Interviewer: The target is a HalX domain-containing protein from Halobacteria: MLFDEVTDLIDDHSRDELESQLTELRDEQEELAAGYDVESLDEFREQLAEENFSAAELRERRNVIATWEAINTELGLVKHALQLYDDVVELSSPRTDSHSTLA

The starting antibody Fv, with its heavy (HC) and light (LC) chains each numbered sequentially, is: VH: QVQLQQPGTELVKPGASVKLSCKASGYTFTDYDMHWVKQRPGQGLEWIGHINPGSGDTNYNEKFKRMATLTVDKSSSTAYMQLSSLTSEDSAVYYCARLSGTTVSVLDYWGQGTSVTVSS VL: EIQMTQTTSSLSASLGDRVTISCRASQDINELLNWYQQKPDGTVKLLIYYSDIPHSGVPSRFSGSGSGTDYSLTISNLEQEDIATYFCQQWRRTPWTFGGGTKLEIK

Designer: All structures and binding outcomes here are computed, not measured.

Interviewer: Take HC p.Val104Asp/LC p.Ile53Asp. The valine grazes target Thr23, and the isoleucine rests against target Lys79 and Leu82. Does this pair affect binding at all?

Designer: Yes, it greatly weakens predicted binding, and no reliable pose emerges. Charge may be unwelcome where those nonpolar side chains sit, though either edit could be responsible.

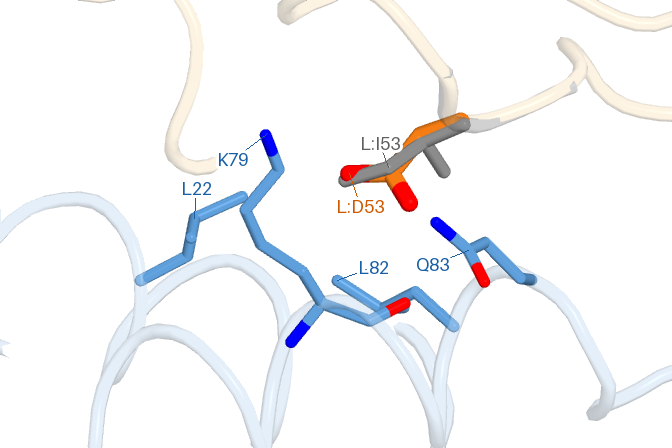
LC p.Ile53Asp overlaid on the reference pose, with the old side chain gray, the new one orange, and target Leu22, Lys79, Leu82 and Gln83 blue. Each close-up shows one of several predicted models, with close polar atoms joined by dashes; only those that persist from model to model count as bonds in the text.

Interviewer: In CDR-L2, LC Asp52 forms a salt bridge with target Lys79 and a hydrogen bond with Gln83, next to LC Ile53. Could LC p.Asp52Glu/p.Ile53Val give a tighter hold?

Designer: No, a far looser one is predicted, without a dependable pose. Both edits preserve chemical character, so a longer acid or a shorter hydrophobe may be enough to spoil the fit.

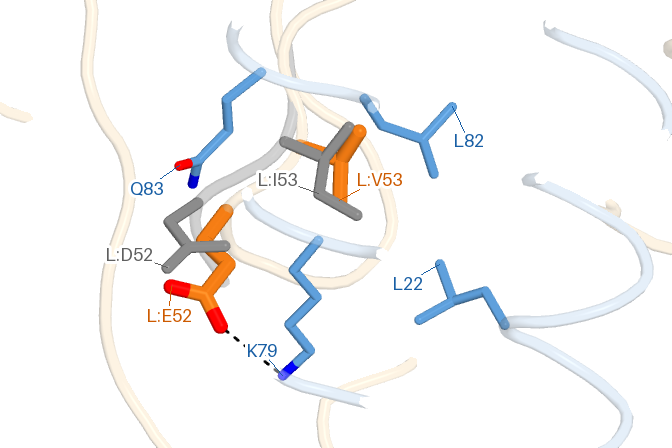
LC p.Asp52Glu/p.Ile53Val beside target Leu22, Lys79, Leu82 and Gln83.

Interviewer: Framework residue LC Tyr49 hydrogen-bonds to target Glu19. In CDR-L3, LC Arg92 pairs with target Glu30 and bonds to the Glu39 backbone. If built, would LC p.Tyr49Ser/p.Arg92Lys beat the reference, our best design so far?

Designer: Probably not; it is expected to fall far short, and its placement is uncertain. Serine lacks tyrosine's reach and lysine has fewer hydrogen-bond donors than arginine, so either could matter.

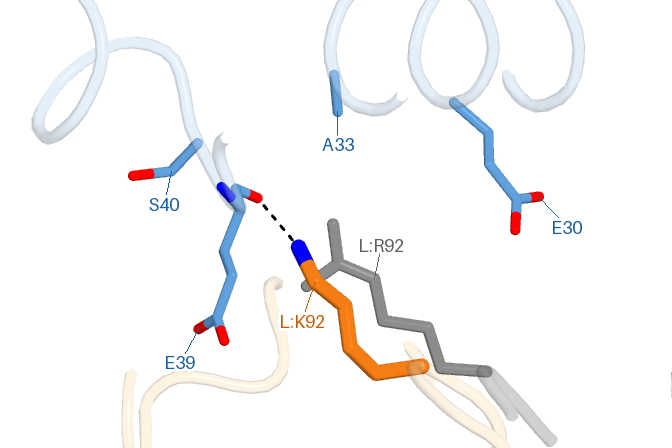
LC p.Arg92Lys near target Glu30 and Glu39.

Interviewer: LC Leu32 lies against target Arg26. LC Tyr50 touches target Leu22, Arg26 and Lys79, its backbone bonding to that lysine. Does LC p.Leu32Asn/p.Tyr50Ala change binding?

Designer: Yes, predicted binding drops sharply. There is no trustworthy pose to inspect, but both edits remove nonpolar surface that probably cushions the target's long side chains.

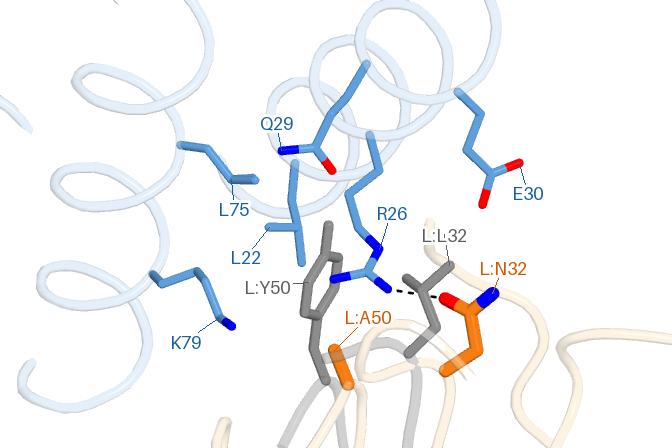
LC p.Leu32Asn/p.Tyr50Ala with target Leu22, Arg26 and Lys79.

Interviewer: LC Glu31, in CDR-L1, forms a salt bridge with target Lys79. Could changing it along with that tyrosine, as LC p.Glu31Asp/p.Tyr50Met, tighten the hold?

Designer: No, the modelled hold is much looser. The aspartate pairs with target Arg26 instead, while the methionine keeps Leu22 and Arg26 but loses Lys79. Both positions let go of the lysine, which may outweigh the hydrogen bonds gained elsewhere.

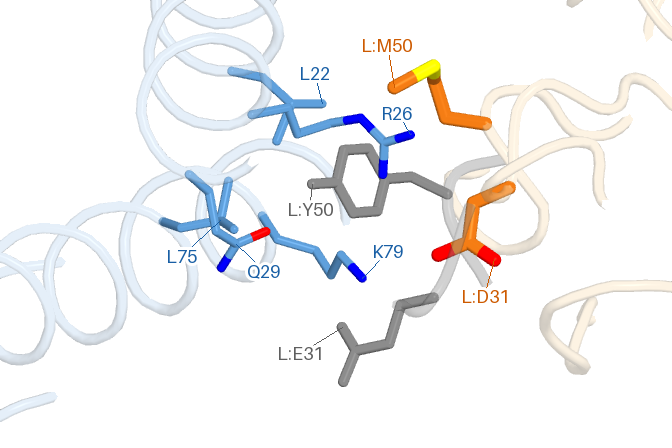
LC p.Glu31Asp/p.Tyr50Met among target Leu22, Arg26 and Lys79.

Interviewer: Suppose LC p.Arg92Gln is built alone, replacing the arginine that engages target Glu30 and Glu39. Would it beat the reference?

Designer: Probably not; the prediction puts it far behind, with no convincing pose. Glutamine can hydrogen-bond but is neutral, which suggests this acidic patch needs arginine's charge, its shape, or both.

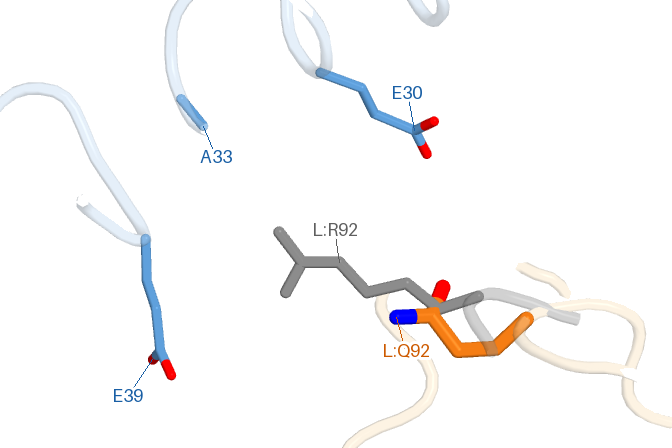
LC p.Arg92Gln near target Glu30 and Glu39.

Interviewer: LC p.Leu32Glu replaces the CDR-L1 leucine lying against target Arg26. Does it do anything to binding?

Designer: Yes, it strengthens predicted binding, and this design becomes the reference. The glutamate forms a salt bridge with target Arg26. That pairing apparently outweighs sitting near the negatively charged target Glu30, which also loses its hydrogen bond from LC Asn30.

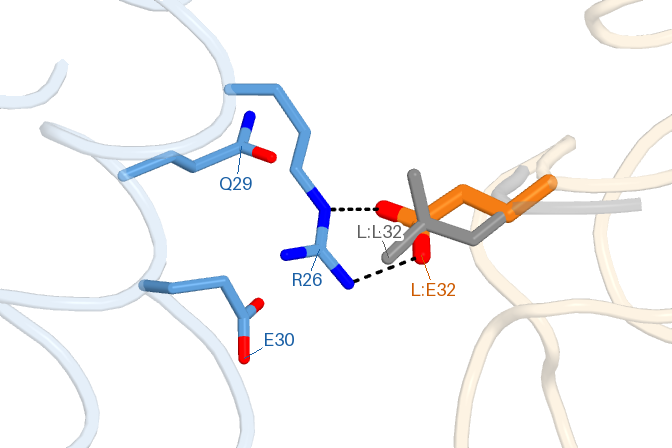
LC p.Leu32Glu with target Arg26, Gln29 and Glu30.

Interviewer: HC Ser105, in CDR-H3, has no lasting target contact, and LC Ser56 now touches target Arg15. Could HC p.Ser105Asp/LC p.Ser56Arg give a tighter hold?

Designer: Yes, a tighter hold is predicted, and both edits carry forward. The new arginine forms salt bridges with target Asp16 and Glu19 while still touching Arg15, despite their like charges. The new aspartate makes no lasting contact. Those bridges are a plausible explanation, but neither edit is tested alone.

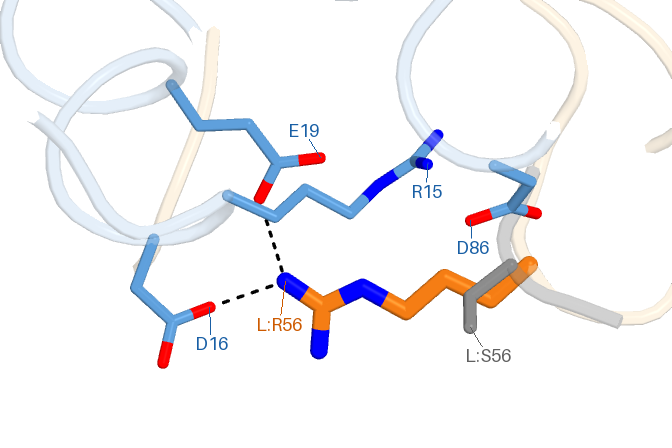
LC p.Ser56Arg near target Arg15, Asp16 and Glu19.

Interviewer: LC Tyr50 now sits against target Leu22, Leu75 and Lys79. LC Arg93 pairs with target Glu30 and Glu39, close to Arg26. Would LC p.Tyr50Trp/p.Arg93Gly outdo the reference?

Designer: Probably not; it is computed to bind far less well. Tryptophan keeps the backbone bond to target Lys79 and touches Leu22 and Arg26, but glycine holds nothing. The missing salt bridges may be costly, as may the bulkier ring.

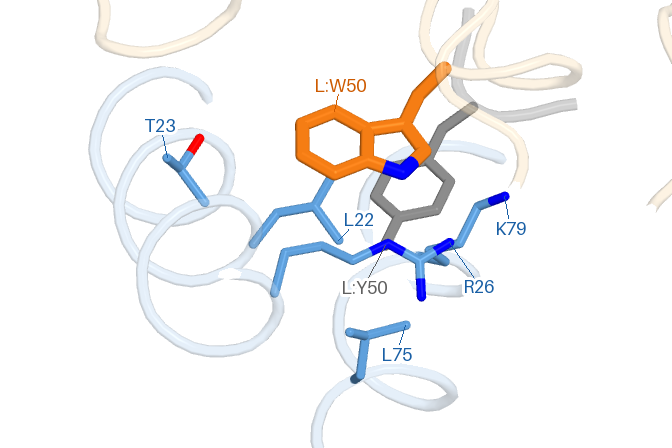
LC p.Tyr50Trp beside target Leu22, Arg26, Leu75 and Lys79.

Interviewer: HC Thr103 leans on target Glu19. Does changing it and the same tyrosine, in HC p.Thr103Ile/LC p.Tyr50Phe, affect binding?

Designer: Yes, it weakens predicted binding. Isoleucine still meets target Glu19, and phenylalanine keeps Leu22 and Lys79 while trading Leu75 for Arg26. The tyrosine hydroxyl may help seat the ring, though the HC edit could also contribute.

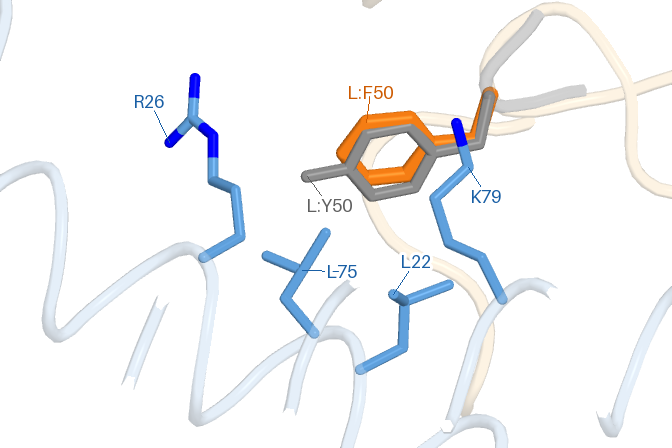
LC p.Tyr50Phe with target Leu22, Arg26, Leu75 and Lys79.

Interviewer: Could LC p.Tyr50Asn alone, replacing the ring against target Leu22, Leu75 and Lys79, tighten the grip?

Designer: No, the predicted grip is far looser. Asparagine touches only target Leu22, the backbone bond to Lys79 disappears, and the binder shifts. A small polar group probably cannot fill the space the ring occupies against these helical residues.

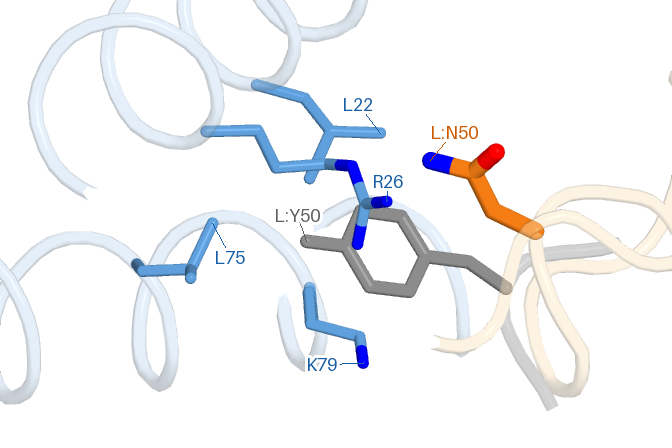
LC p.Tyr50Asn among target Leu22, Arg26, Leu75 and Lys79.

Interviewer: LC Ser51 only brushes target Lys79. If built, would LC p.Ser51Ala beat the reference?

Designer: Probably not; they are predicted to be about even, so the serine stays. Alanine brushes the lysine just as lightly, suggesting the hydroxyl contributes little.

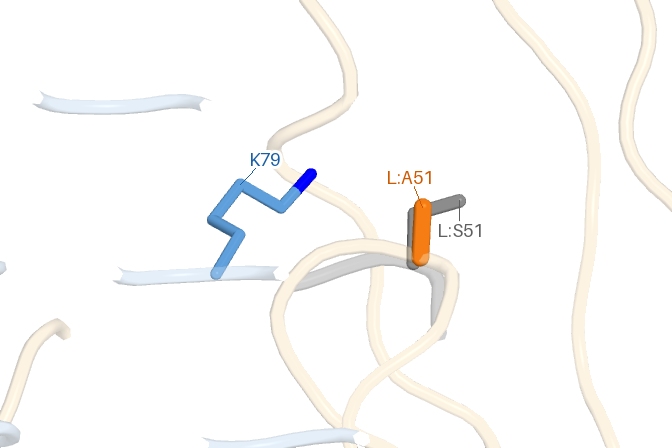
LC p.Ser51Ala beside target Lys79.

Interviewer: LC p.Glu31Asp/p.Tyr50Asp changes the glutamate paired with target Lys79 and the ring resting on it. Does binding respond?

Designer: Yes, it is predicted to weaken greatly. Yet both aspartates form salt bridges with target Lys79, and LC Asp50 also pairs with target Arg26. The ring's contacts with target Leu22 and Leu75 are gone, so added charge pairing seems a poor substitute for nonpolar packing, although the shorter LC Asp31 may share the blame.

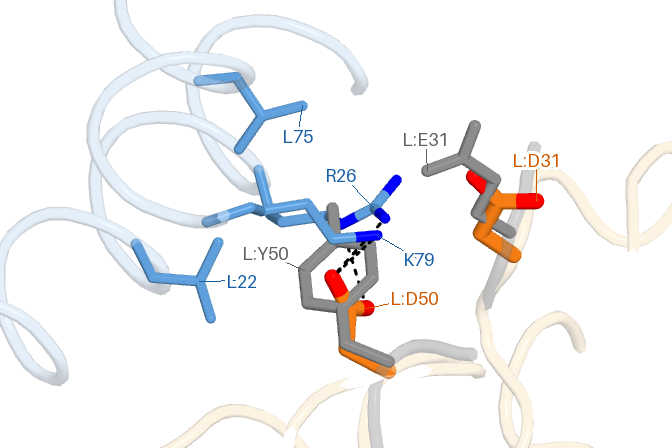
LC p.Glu31Asp/p.Tyr50Asp with target Leu22, Arg26, Leu75 and Lys79.

Interviewer: LC Asp28 has no stable contact in the reference, while LC Asp52 pairs with target Lys79. Could LC p.Asp28Tyr/p.Asp52Asn give a tighter hold?

Designer: Yes, the modelled hold is tighter, making this the new reference. The tyrosine settles against target loop residues Glu39 and Ser40. The asparagine gives up the salt bridge and touches target Gln83, and LC Tyr50 regains target Arg26. Replacing an acid with a ring beside an acidic loop plausibly helps, but the gain belongs to the pair.

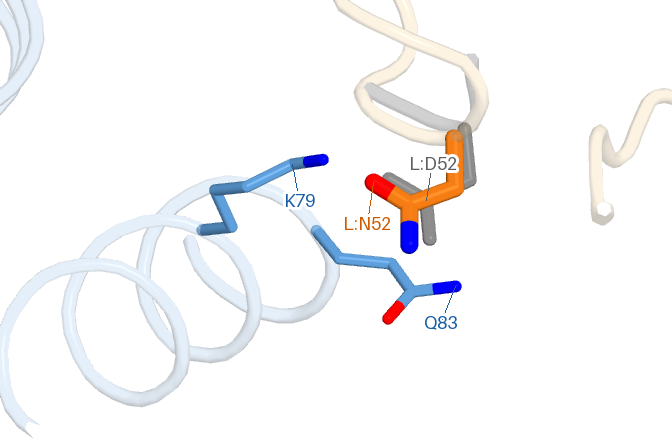
LC p.Asp52Asn near target Lys79 and Gln83.

Interviewer: LC Tyr49 bonds to target Glu19, and LC Ile53 nestles against target Leu22, Lys79 and Leu82. Would LC p.Tyr49Trp/p.Ile53Glu surpass the reference?

Designer: Probably not; it is expected to trail badly, and no clear pose forms. An acid between leucines could be costly, as could a larger ring without the hydroxyl, but there are no reliable contacts to settle it.

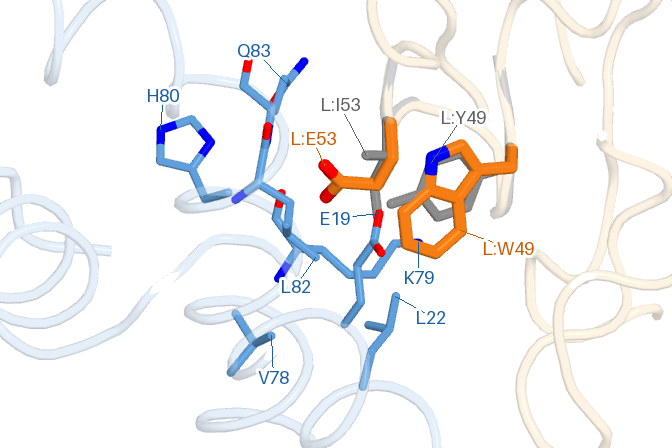
LC p.Tyr49Trp/p.Ile53Glu overlaid on the reference pose, with target Glu19, Leu22, Lys79 and Leu82.

Interviewer: LC Tyr28 covers target Glu39 and Ser40. LC Pro54 touches target Gln83, and its backbone bonds to Arg15. Does LC p.Tyr28Asn/p.Pro54Gln make a difference?

Designer: Yes, computed binding is much weaker. Asparagine loses the target loop, and glutamine only skims target Arg15. Lost packing at either site could explain it, and removing proline may also loosen CDR-L2.

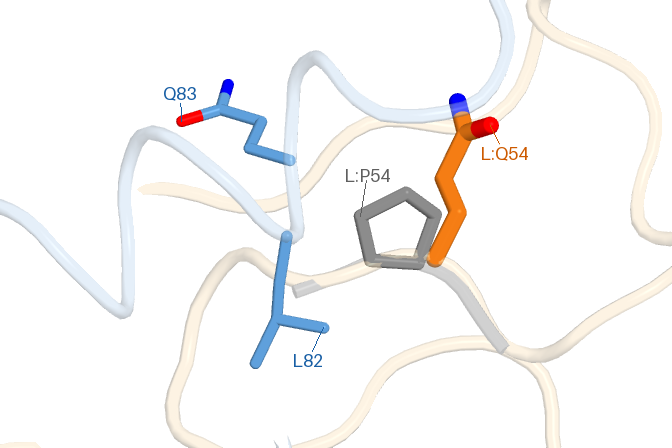
LC p.Pro54Gln beside target Leu82 and Gln83.

Interviewer: LC Arg56 currently pairs with target Asp16 and lies against Arg15. Could LC p.Arg56His tighten the hold?

Designer: No, the predicted hold stays similar, and the arginine remains. Histidine loses the salt bridge but touches and hydrogen-bonds to target Arg15 without the charge repulsion, so the effects may cancel.

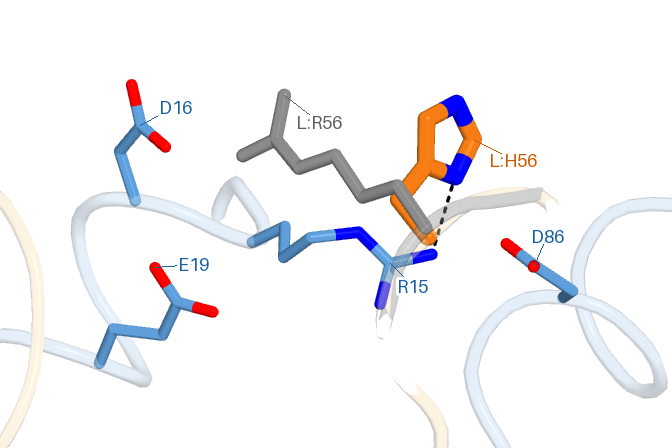
LC p.Arg56His with target Arg15, Asp16 and Glu19.

Interviewer: LC Asn30 hydrogen-bonds to target Gln29, and LC Glu31 pairs with target Lys79. If built, would LC p.Asn30Ser/p.Glu31Trp beat the reference?

Designer: Probably not; it is predicted to fall far short. Each new side chain scarcely reaches the old partner, and HC Val104 loses a backbone bond to target Thr23. Tryptophan's bulk apparently cannot make up for the missing polar links.

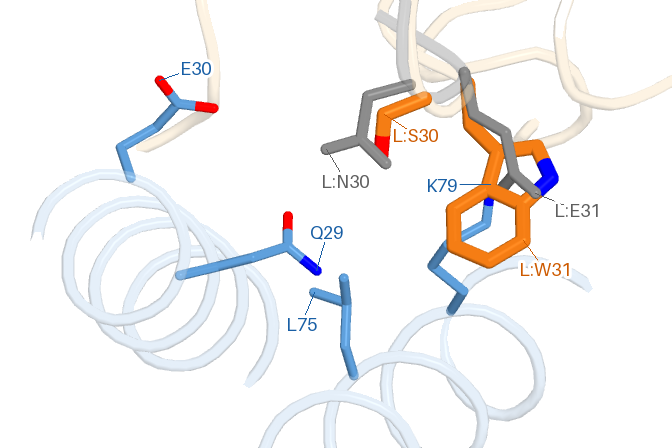
LC p.Asn30Ser/p.Glu31Trp near target Gln29, Glu30, Leu75 and Lys79.

Interviewer: Which design is best overall?

Designer: The one carrying HC p.Ser105Asp and LC p.Asp28Tyr/p.Leu32Glu/p.Asp52Asn/p.Ser56Arg. It is predicted to bind far better than the start, with a confidently modelled interface. Its sequence is: VH: QVQLQQPGTELVKPGASVKLSCKASGYTFTDYDMHWVKQRPGQGLEWIGHINPGSGDTNYNEKFKRMATLTVDKSSSTAYMQLSSLTSEDSAVYYCARLSGTTVDVLDYWGQGTSVTVSS VL: EIQMTQTTSSLSASLGDRVTISCRASQYINEELNWYQQKPDGTVKLLIYYSNIPHRGVPSRFSGSGSGTDYSLTISNLEQEDIATYFCQQWRRTPWTFGGGTKLEIK

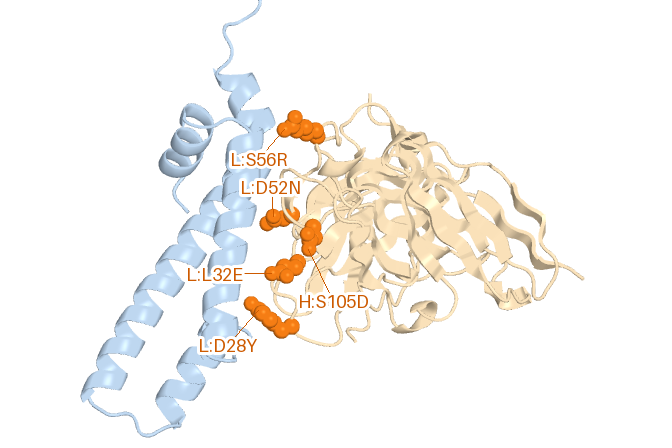
The final complex, with the target pale blue, the binder pale orange, and side chains that differ from the start as orange spheres.

Interviewer: So what does this target want from a binder?

Designer: The predictions favor an interface carried mostly by the light chain, with HC Thr103 and Val104 supporting it along target Glu19, Leu22 and Thr23. At its center, they favor the aromatic LC Tyr50 and the branched, nonpolar LC Ile53 against the target's leucines and Lys79.

Around that center, they favor matched charges: acids at LC 31 and 32 for target Lys79 and Arg26, and arginines at LC 92 and 93 for target Glu30 and Glu39. The best design also has a ring at LC 28, a neutral amide at LC 52, proline at LC 54, and hydrogen bonds from LC Asn30 and Tyr49. Arginine or histidine serves at LC 56, and serine or alanine at LC 51.

They argue against trading the LC Tyr50 ring for a small polar group or neutralizing LC Arg92, each on the evidence of a single edit. Shortening or charging LC Ile53 and stripping the charge from LC Glu31 or Arg93 also look risky, though that evidence comes only from paired edits.